Minibinder design against Ciona macrophage migration inhibitory factor

A proline set within a helix was the most distinctive residue of this site on macrophage migration inhibitory factor from Ciona. Its ring offered a small nonpolar surface, on a helical face that mixed leucine and isoleucine with polar and charged side chains. The binder was a helical miniprotein of 86 residues. All structures and binding outcomes described here came from computation, and none was measured.

Target sequence: MPEITIQTNVSSDKIASDLQEIVVELVSQHLNKPKANICVTVLTDLWMSFGESEEPCACCTVTSIVDFNAETCEKLAALLMPPLQKALGVSGTRFYLQFHEITAGIMGFQGTTVKVVRERKQSS

Starting binder sequence: SFVREIKLRLARQIRELLEEYGEDAVREMREFAREEGEEEEFELLLEGDKMIDAISETFLIFLLVRLKRWVREARAAASGRGRPRR

Computed backbone of the complex, before any changes:
């Protein structure tokens, strides 16, 4: 159930044309999630600043039903940020990656929660 | 290591597709790697898993994504455009 949102002031014509597929592959490999459950949003051409500068920058958020802790997030950042910064054309000093843990009981899906969807599958 | 295992998995997927689609796929991906400044890593990839530690995961991800896109386009052309040349 991962959801990834990328926000950047970089224009779409300067970003790798396969960015969404790159994100899906990265998340699938490193979070061990089925690609069918991965949702990716890329917002380009935004009015953004980082460090009082409007030079190329980005902010990425990974939201998932995953046990995120400081150790695993440090490893994930090391694995995810270099390919993302290359694909976006941003410096690693102008790029944030946030990890948002969400529980199955507060993620909506198919008119109910992921917790309920999972319980229905287990009881059938 | 965990990263090394991911690189091995990616490399094997890439080589499987290259073997299936032959010299055209290899030529196109070599050109992609050259454009990215990674032609040497591409050649190491073709040699097998021995030098996997010298190949970046970033390159393997980018290469696999590009190759899958090329394969989809090649399949579409074969199914809809097996027509004589003009």
């Amino acid at each position: 159930m991962p959801e990834i949102t990328i926000q950047t002031n970089v224009s779409s014509d300067k970003i790798a044309s396969d960015l969404q597929e790159i994100v899906v592959e990265l998340v699938s490999q490193h979070l061990n999630k089925p690609k069918a459950n991965i949702c990716v949003t890329v917002l380009t051409d935004l009015w953004m600043s980082f460090g009082e500068s409007e030079e190329p920058c980005a902010c990425c958020t990974v939201t998932s039903i995953v046990d995120f802790n400081a150790e695993t997030c440090e490893k994930l950042a090391a694995l995810l940020m270099p390919p993302l910064q290359k694909a976006l054309g941003v410096s690693g000093t102008r790029f944030y990656l946030q990890f948002h843990e969400i529980t199955a009981g507060i993620m909506g899906f198919q008119g109910t929660t992921v917790k309920v969807v999972r319980e229905r599958k287990q009881s059938s | 290591s965990f990263v090394r295992e991911i690189k091995l998995r990616l490399a094997r997927q890439i080589r499987e597709l290259l073997e299936e689609y032959g010299e055209d796929a290899v030529r196109e991906m070599r050109e992609f790697a050259r454009e990215e400044g990674e032609e040497e890593e591409f050649e190491l990839l073709l040699e097998g898993d021995k030098m996997i530690d010298a190949i970046s995961e970033t390159f393997l991800i980018f290469l696999l994504v590009r190759l899958k896109r090329w394969v989809r386009e090649a399949r579409a052309a074969a199914s809809g455009r097996g027509r004589p040349r003009r």

In the starting model, the binder's fourth helix supplied most of the interface. Its T58, I61, F62 and V65 lay across a patch that included the target's I22, L26 and P83, while its R66, K68, R69 and R72 paired with the target's acidic D18, E21 and E25. The first helix reached the target's Q29, H30 and L79. Each step below made one substitution in the reference, meaning the best design up to that point, and was judged against it.

The first step changed E to G at position 36, in the binder's second helix, where the glutamate only grazed the target's K86. Computed binding stayed about level. The glycine made no lasting contact with the target, and so marginal an interaction apparently cost little to remove. The starting design remained the reference.

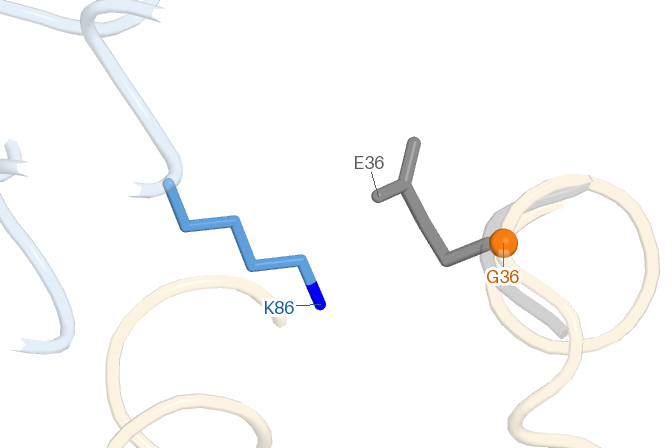
E to G at binder position 36 near the target's K86, with the old side chain in gray, the new one in orange and target residues in blue. Only one of the repeated predictions is pictured each time, with dashes for its possible hydrogen bonds; some don't hold up in repeat predictions, and the text doesn't count them.

Next came R to E at position 69, in the fourth helix. The arginine hydrogen-bonded to the target's S17, including its backbone, rested against D18 and formed a salt bridge with E21. Computed binding went down. The glutamate kept none of these interactions and put a negative charge close to D18, and the bridge from the binder's E38 to the target's K86 also disappeared. Reversing a charge beside an acidic patch probably traded attraction for repulsion, and the arginine was retained.

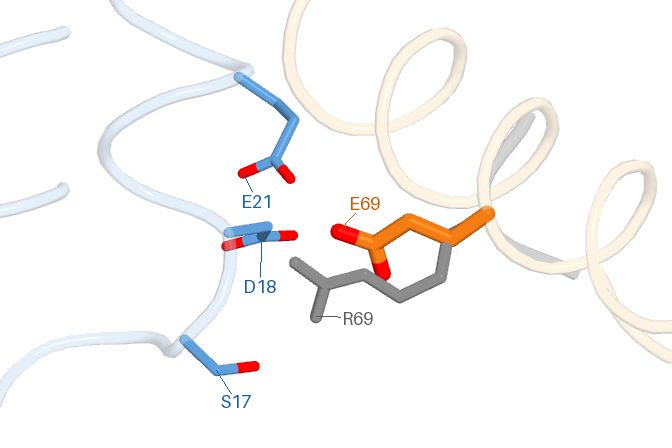
R to E at binder position 69, with the target's S17, D18 and E21.

One helical turn earlier, K to R at position 68 replaced a lysine that formed a salt bridge with the target's E25 while lying near the positive K35. The prediction was essentially unchanged. Arginine reproduced both the bridge and the awkward proximity to K35. Elsewhere, the binder's E36 gained a bridge to the target's K86, and its V3 lost contact with L79. Either basic residue seemed to serve in this setting, and the lysine stayed.

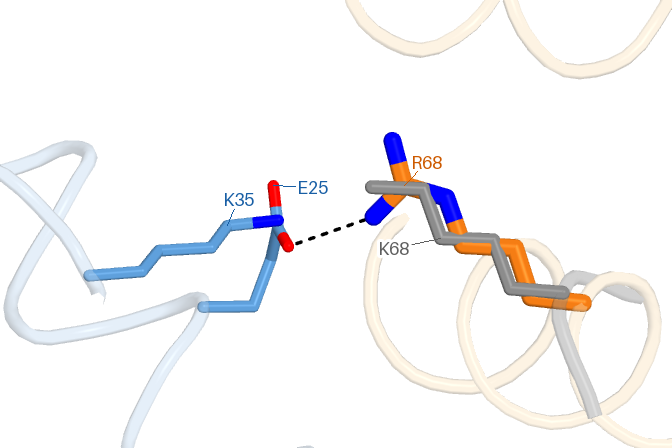
K to R at binder position 68, with the target's E25 and K35.

The following step made F to Y at position 62, also in the fourth helix, where the phenylalanine ring sat against the target's I22, P83, K86 and A87. Computed binding went up. Tyrosine still lay against I22, P83 and K86, and it added hydrogen bonds to the backbone of P83 and A87. The likely advantage was a hydroxyl that found polar partners while the ring went on covering nonpolar surface. Nearby contacts shifted too: the binder's E36 took over from E38 in pairing with the target's K86, its V65 reached E25, and its I6 left Q29. This design became the reference.

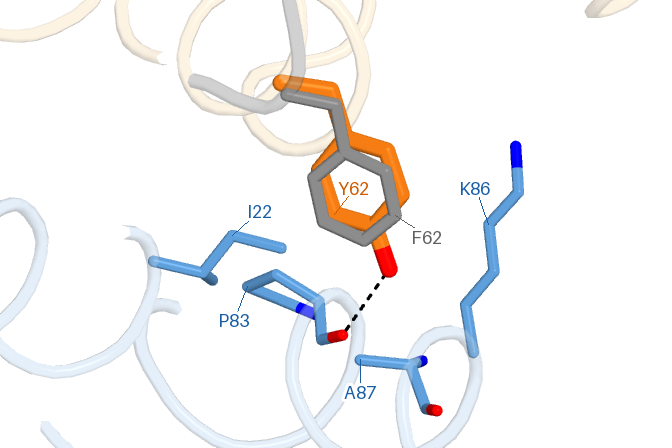
F to Y at binder position 62, with the target's I22, P83, K86 and A87.

In the first helix, Q to H at position 13 replaced a glutamine that, in the new reference, hydrogen-bonded to the target's Q29. The substitution was expected to hurt badly. Histidine found no stable partner, although the binder's I6 regained its contact with Q29. A flexible amide can both donate and accept hydrogen bonds, and a rigid ring may have been unable to meet Q29 in the same way. The glutamine was kept.

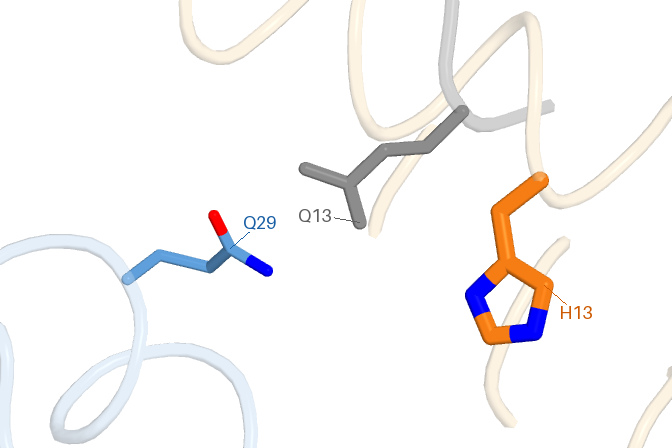
Q to H at binder position 13, with the target's Q29.

A step in the third helix made E to M at position 38, where the glutamate by now only brushed the target's K86. Computed binding fell sharply. Methionine made no persistent contact with the target, and the loss of so faint an interaction did not explain a drop of this size. A nonpolar side chain may have been ill suited to this part of the binder, but that was conjecture. The substitution was discarded.

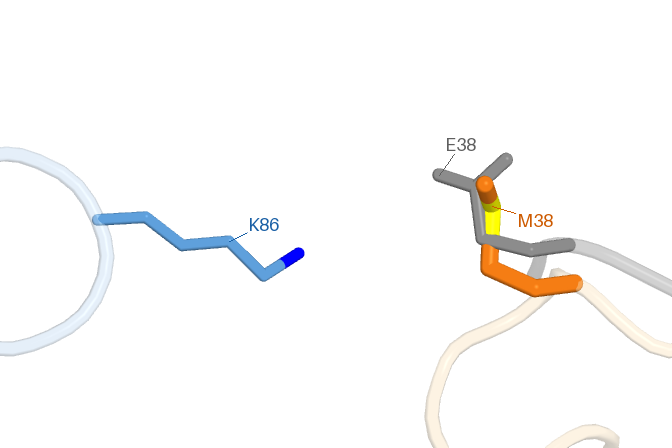
E to M at binder position 38, with the target's K86.

Back in the first helix, R to L at position 9 removed an arginine that had hydrogen-bonded to the target's Q29 at the start but made only glancing contact with it in the reference. Here computed binding went down steeply. Leucine did not engage the target, and the binder's L64 lost its contact with E25. The long polar side chain may have mattered more near Q29 than its light contact suggested, though the contacts accounted poorly for so large an effect. Arginine stayed.

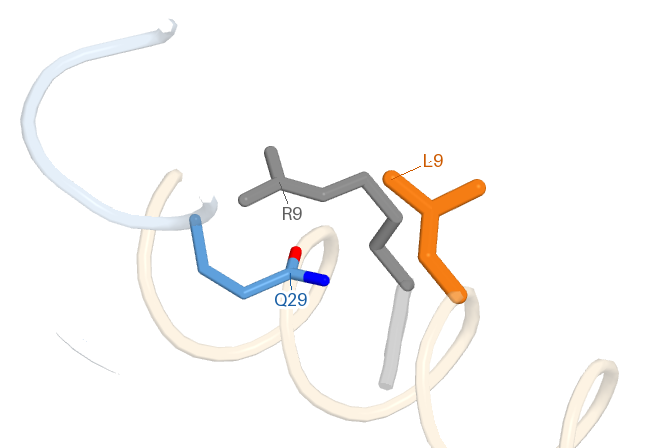
R to L at binder position 9, with the target's Q29.

Near the start of the same helix, F to W at position 2 enlarged a ring that rested on the target's K75 and L79. This was expected to help. Tryptophan touched the same residues, while the neighboring binder residue V3 lost its contact with L79. With no new partner to explain the gain, a plausible reading was that the broader ring covered the leucine and the hydrocarbon stem of the lysine more fully. The design with W2 and Y62 became the reference.

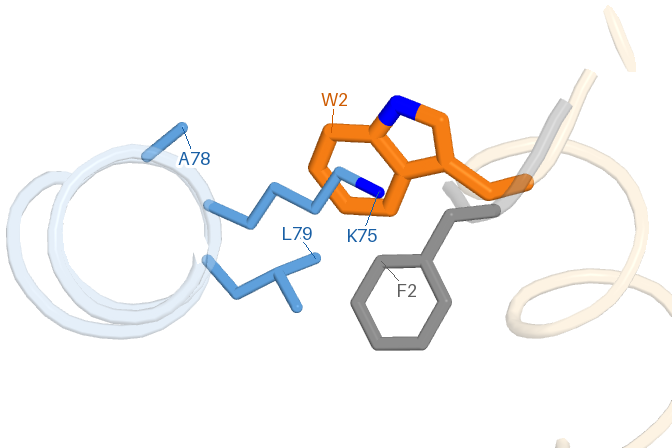
F to W at binder position 2, with the target's K75, A78 and L79.

K to R at position 68 was then tried in this new setting, with the lysine still bridging to the target's E25 and lying close to K35. This time computed binding dropped heavily. Arginine again kept both local interactions, but other contacts rearranged. The binder's Q13 lost its hydrogen bond to the target's Q29, and its I6 and E57 came away from L79, while its W2, V3 and I61 gained contacts with H30, L79 and E25, respectively. Since the same substitution had been neutral before, the drop more likely reflected this altered fit than the chemistry of arginine itself. The reference did not change.

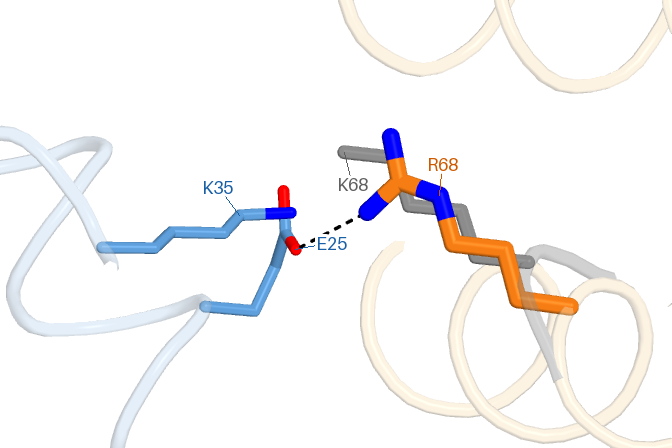
K to R at binder position 68, shown with the target's E25 and K35.

In the fourth helix, V to H at position 65 replaced a small nonpolar side chain nestled against the target's E21, I22 and E25. The prediction was for weaker binding. Histidine hydrogen-bonded to D18 and touched D18, E21 and I22, but no longer E25. Around it, the binder's R66 lost its bridge to the target's D18, its R69 switched from E21 to D18, and its I61 reached Q29. The bulkier ring appeared to win its hydrogen bond by disturbing the surrounding salt bridges, and valine was retained.

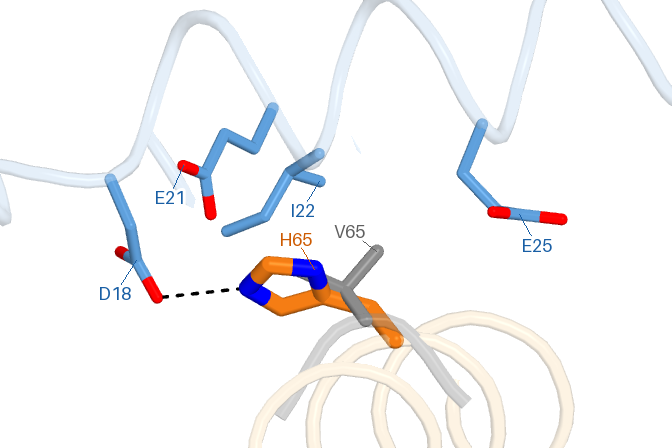
V to H at binder position 65, with the target's D18, E21, I22 and E25.

Another step made K to A at position 68, cutting back the lysine that paired with the target's E25 beside K35. Computed binding went down by a wide margin. Alanine had no steady contact with the target. The binder's I6 and E57 also left the target's L79, while its V3 and I61 picked up L79 and E25, respectively. Relief from the like charge of K35 apparently did not repay the lost bridge, although the wider rearrangement may have shared the blame. The lysine stayed in place.

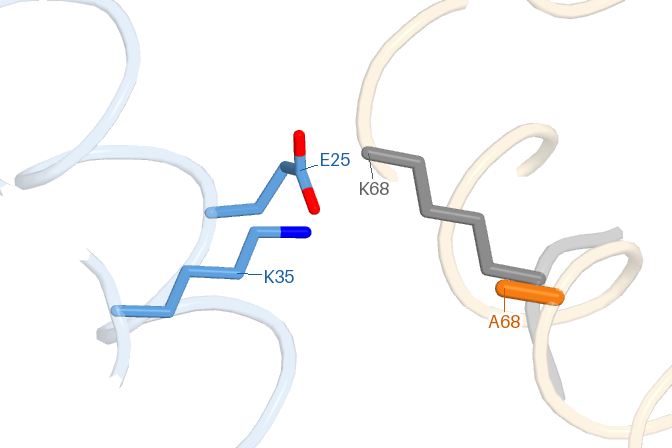
K to A at binder position 68, with the target's E25 and K35.

Earlier in the fourth helix, E to Y at position 57 replaced a glutamate that hydrogen-bonded to the target's H30 and leaned on L79. Computed binding rose. Tyrosine preserved a hydrogen bond to H30, added one to the backbone of L79, and laid its ring against H30, L79 and P83. An aromatic ring with a polar tip probably suited this partly nonpolar surface better than a charged carboxylate did. The design with W2, Y57 and Y62 became the reference.

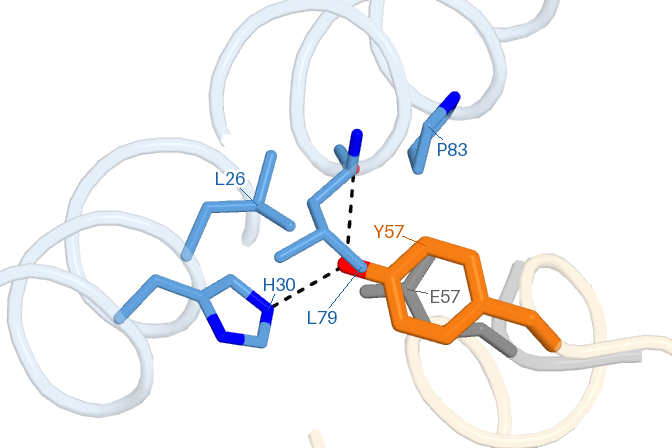
E to Y at binder position 57, with the target's L26, H30, L79 and P83.

The next substitution was Q to F at position 13, where the glutamine still hydrogen-bonded to the target's Q29. It was expected to hurt. Phenylalanine, which has no side-chain group to make that bond, formed no lasting contact in its place. Both rings tried here had lost Q29, which suggested that the position depended on the reach and hydrogen bonding of glutamine. It was left as it was.

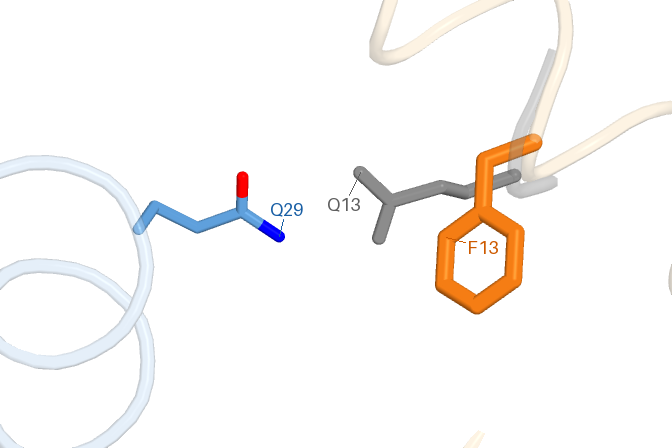
Q to F at binder position 13, with the target's Q29.

Farther along the fourth helix, R to K at position 72 altered a residue that formed a salt bridge with the target's E21. Computed binding hardly moved. Lysine kept the positive charge but did not hold the bridge, so this pairing at the edge of the interface seemed to contribute little. The reference kept its arginine.

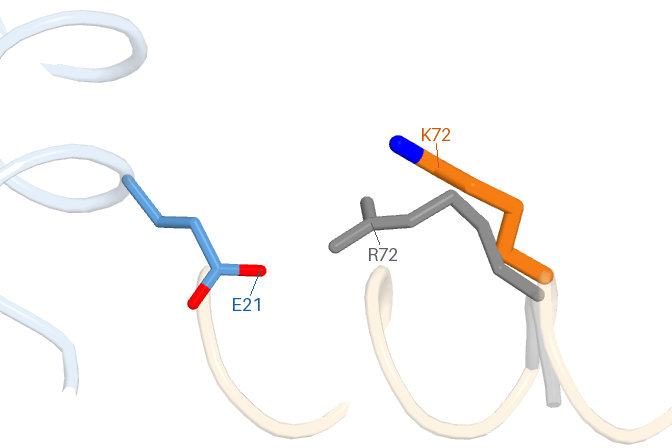
R to K at binder position 72, with the target's E21.

In the third helix, E to Q at position 38 neutralized a glutamate that no longer had any steady contact with the target. The substitution was expected to make little difference. Glutamine also stayed clear of the target. The negative charge therefore looked dispensable here, and the earlier penalty for methionine might have reflected lost polarity or the different reference. Glutamate was retained.

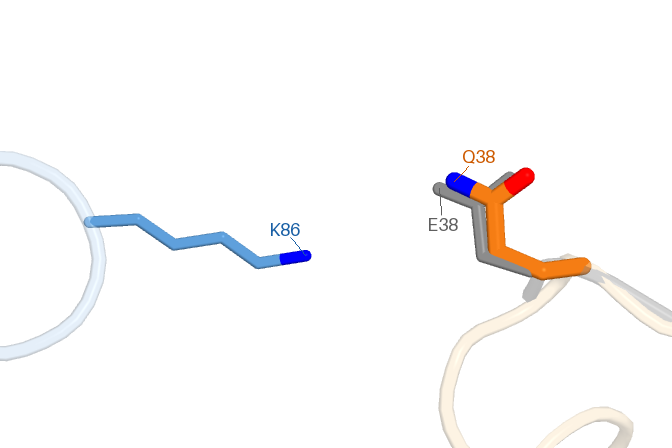
E to Q at binder position 38, with the target's K86.

K to M at position 68 then replaced the lysine, which now lay along the target's E25 as well as bridging to it, still close to K35. Computed binding declined. Methionine, of similar length but uncharged, only skimmed E25 and K35. Taken with the alanine result, this suggested that length alone could not stand in for a positive charge facing E25. The substitution was not adopted.

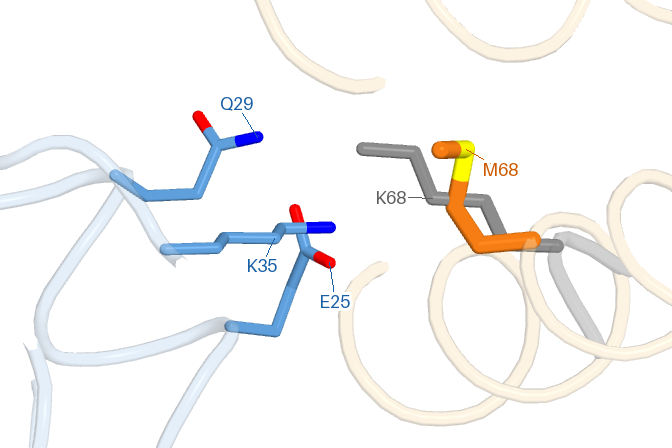
K to M at binder position 68, with the target's E25, Q29 and K35.

K to R at position 68 was also made in this reference, replacing the same lysine that lay against and paired with the target's E25. Computed binding held roughly steady. Arginine kept the salt bridge and the proximity to K35, though it did not lie as closely along E25. Having been neutral in two settings and strongly unfavorable in another, it showed no predicted advantage over lysine, and the reference stood.

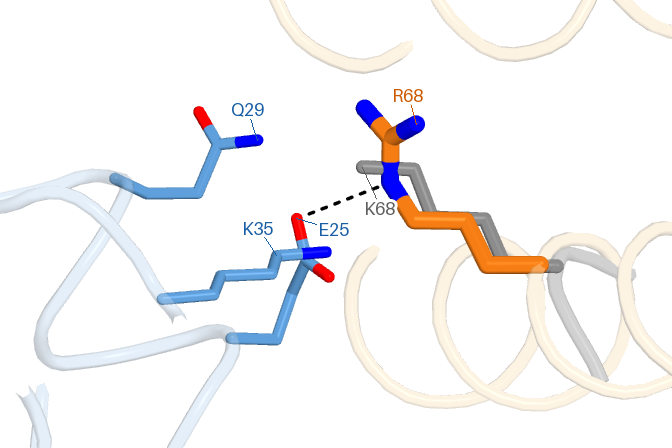
K to R at binder position 68, with the target's E25, Q29 and K35.

The best design overall carried F to W at position 2, E to Y at position 57 and F to Y at position 62. Its computed binding was far better than that of the starting design, and its interface was predicted with confidence.

Final binder sequence: SWVREIKLRLARQIRELLEEYGEDAVREMREFAREEGEEEEFELLLEGDKMIDAISYTFLIYLLVRLKRWVREARAAASGRGRPRR

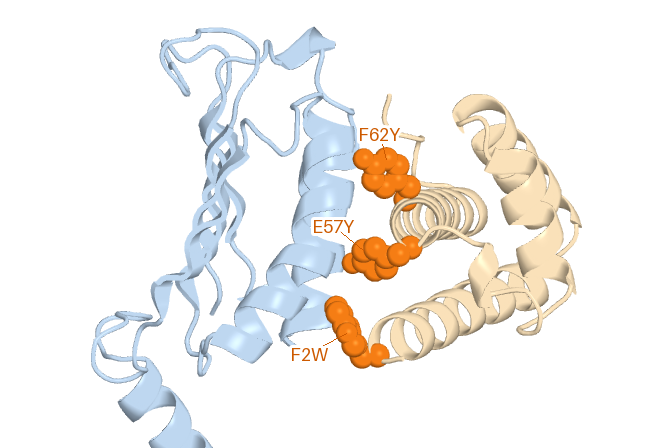
The final complex, with the target in pale blue, the binder in pale orange and the side chains that differ from the start as orange spheres.

For this target, the predictions favored aromatic side chains along the helix bearing K75, L79 and P83. Tryptophan at binder position 2 covered the target's K75 and L79. Tyrosines at positions 57 and 62 both lay against P83 and hydrogen-bonded to the target's backbone, with Y57 also engaging H30. The binder's I6, L10, T58, I61 and L64 completed the packing but were never varied. At position 65, over the target's I22, compact valine was preferred to histidine.

Around that core, the predictions favored positive charge at binder positions 68 and 69, facing the target's E25 and E21, with lysine the more dependable choice at 68. The binder's R66, which paired with the target's D18, went untested. Facing the target's Q29, they favored arginine at position 9 and glutamine at position 13. Positions 36 and 72 each tolerated the one substitution tried, and position 38 accepted glutamine. The changes to avoid, by these predictions, were an acid at 69, an uncharged residue at 68, a bulky polar ring at 65, a ring at 13, and nonpolar replacements at 9 or 38.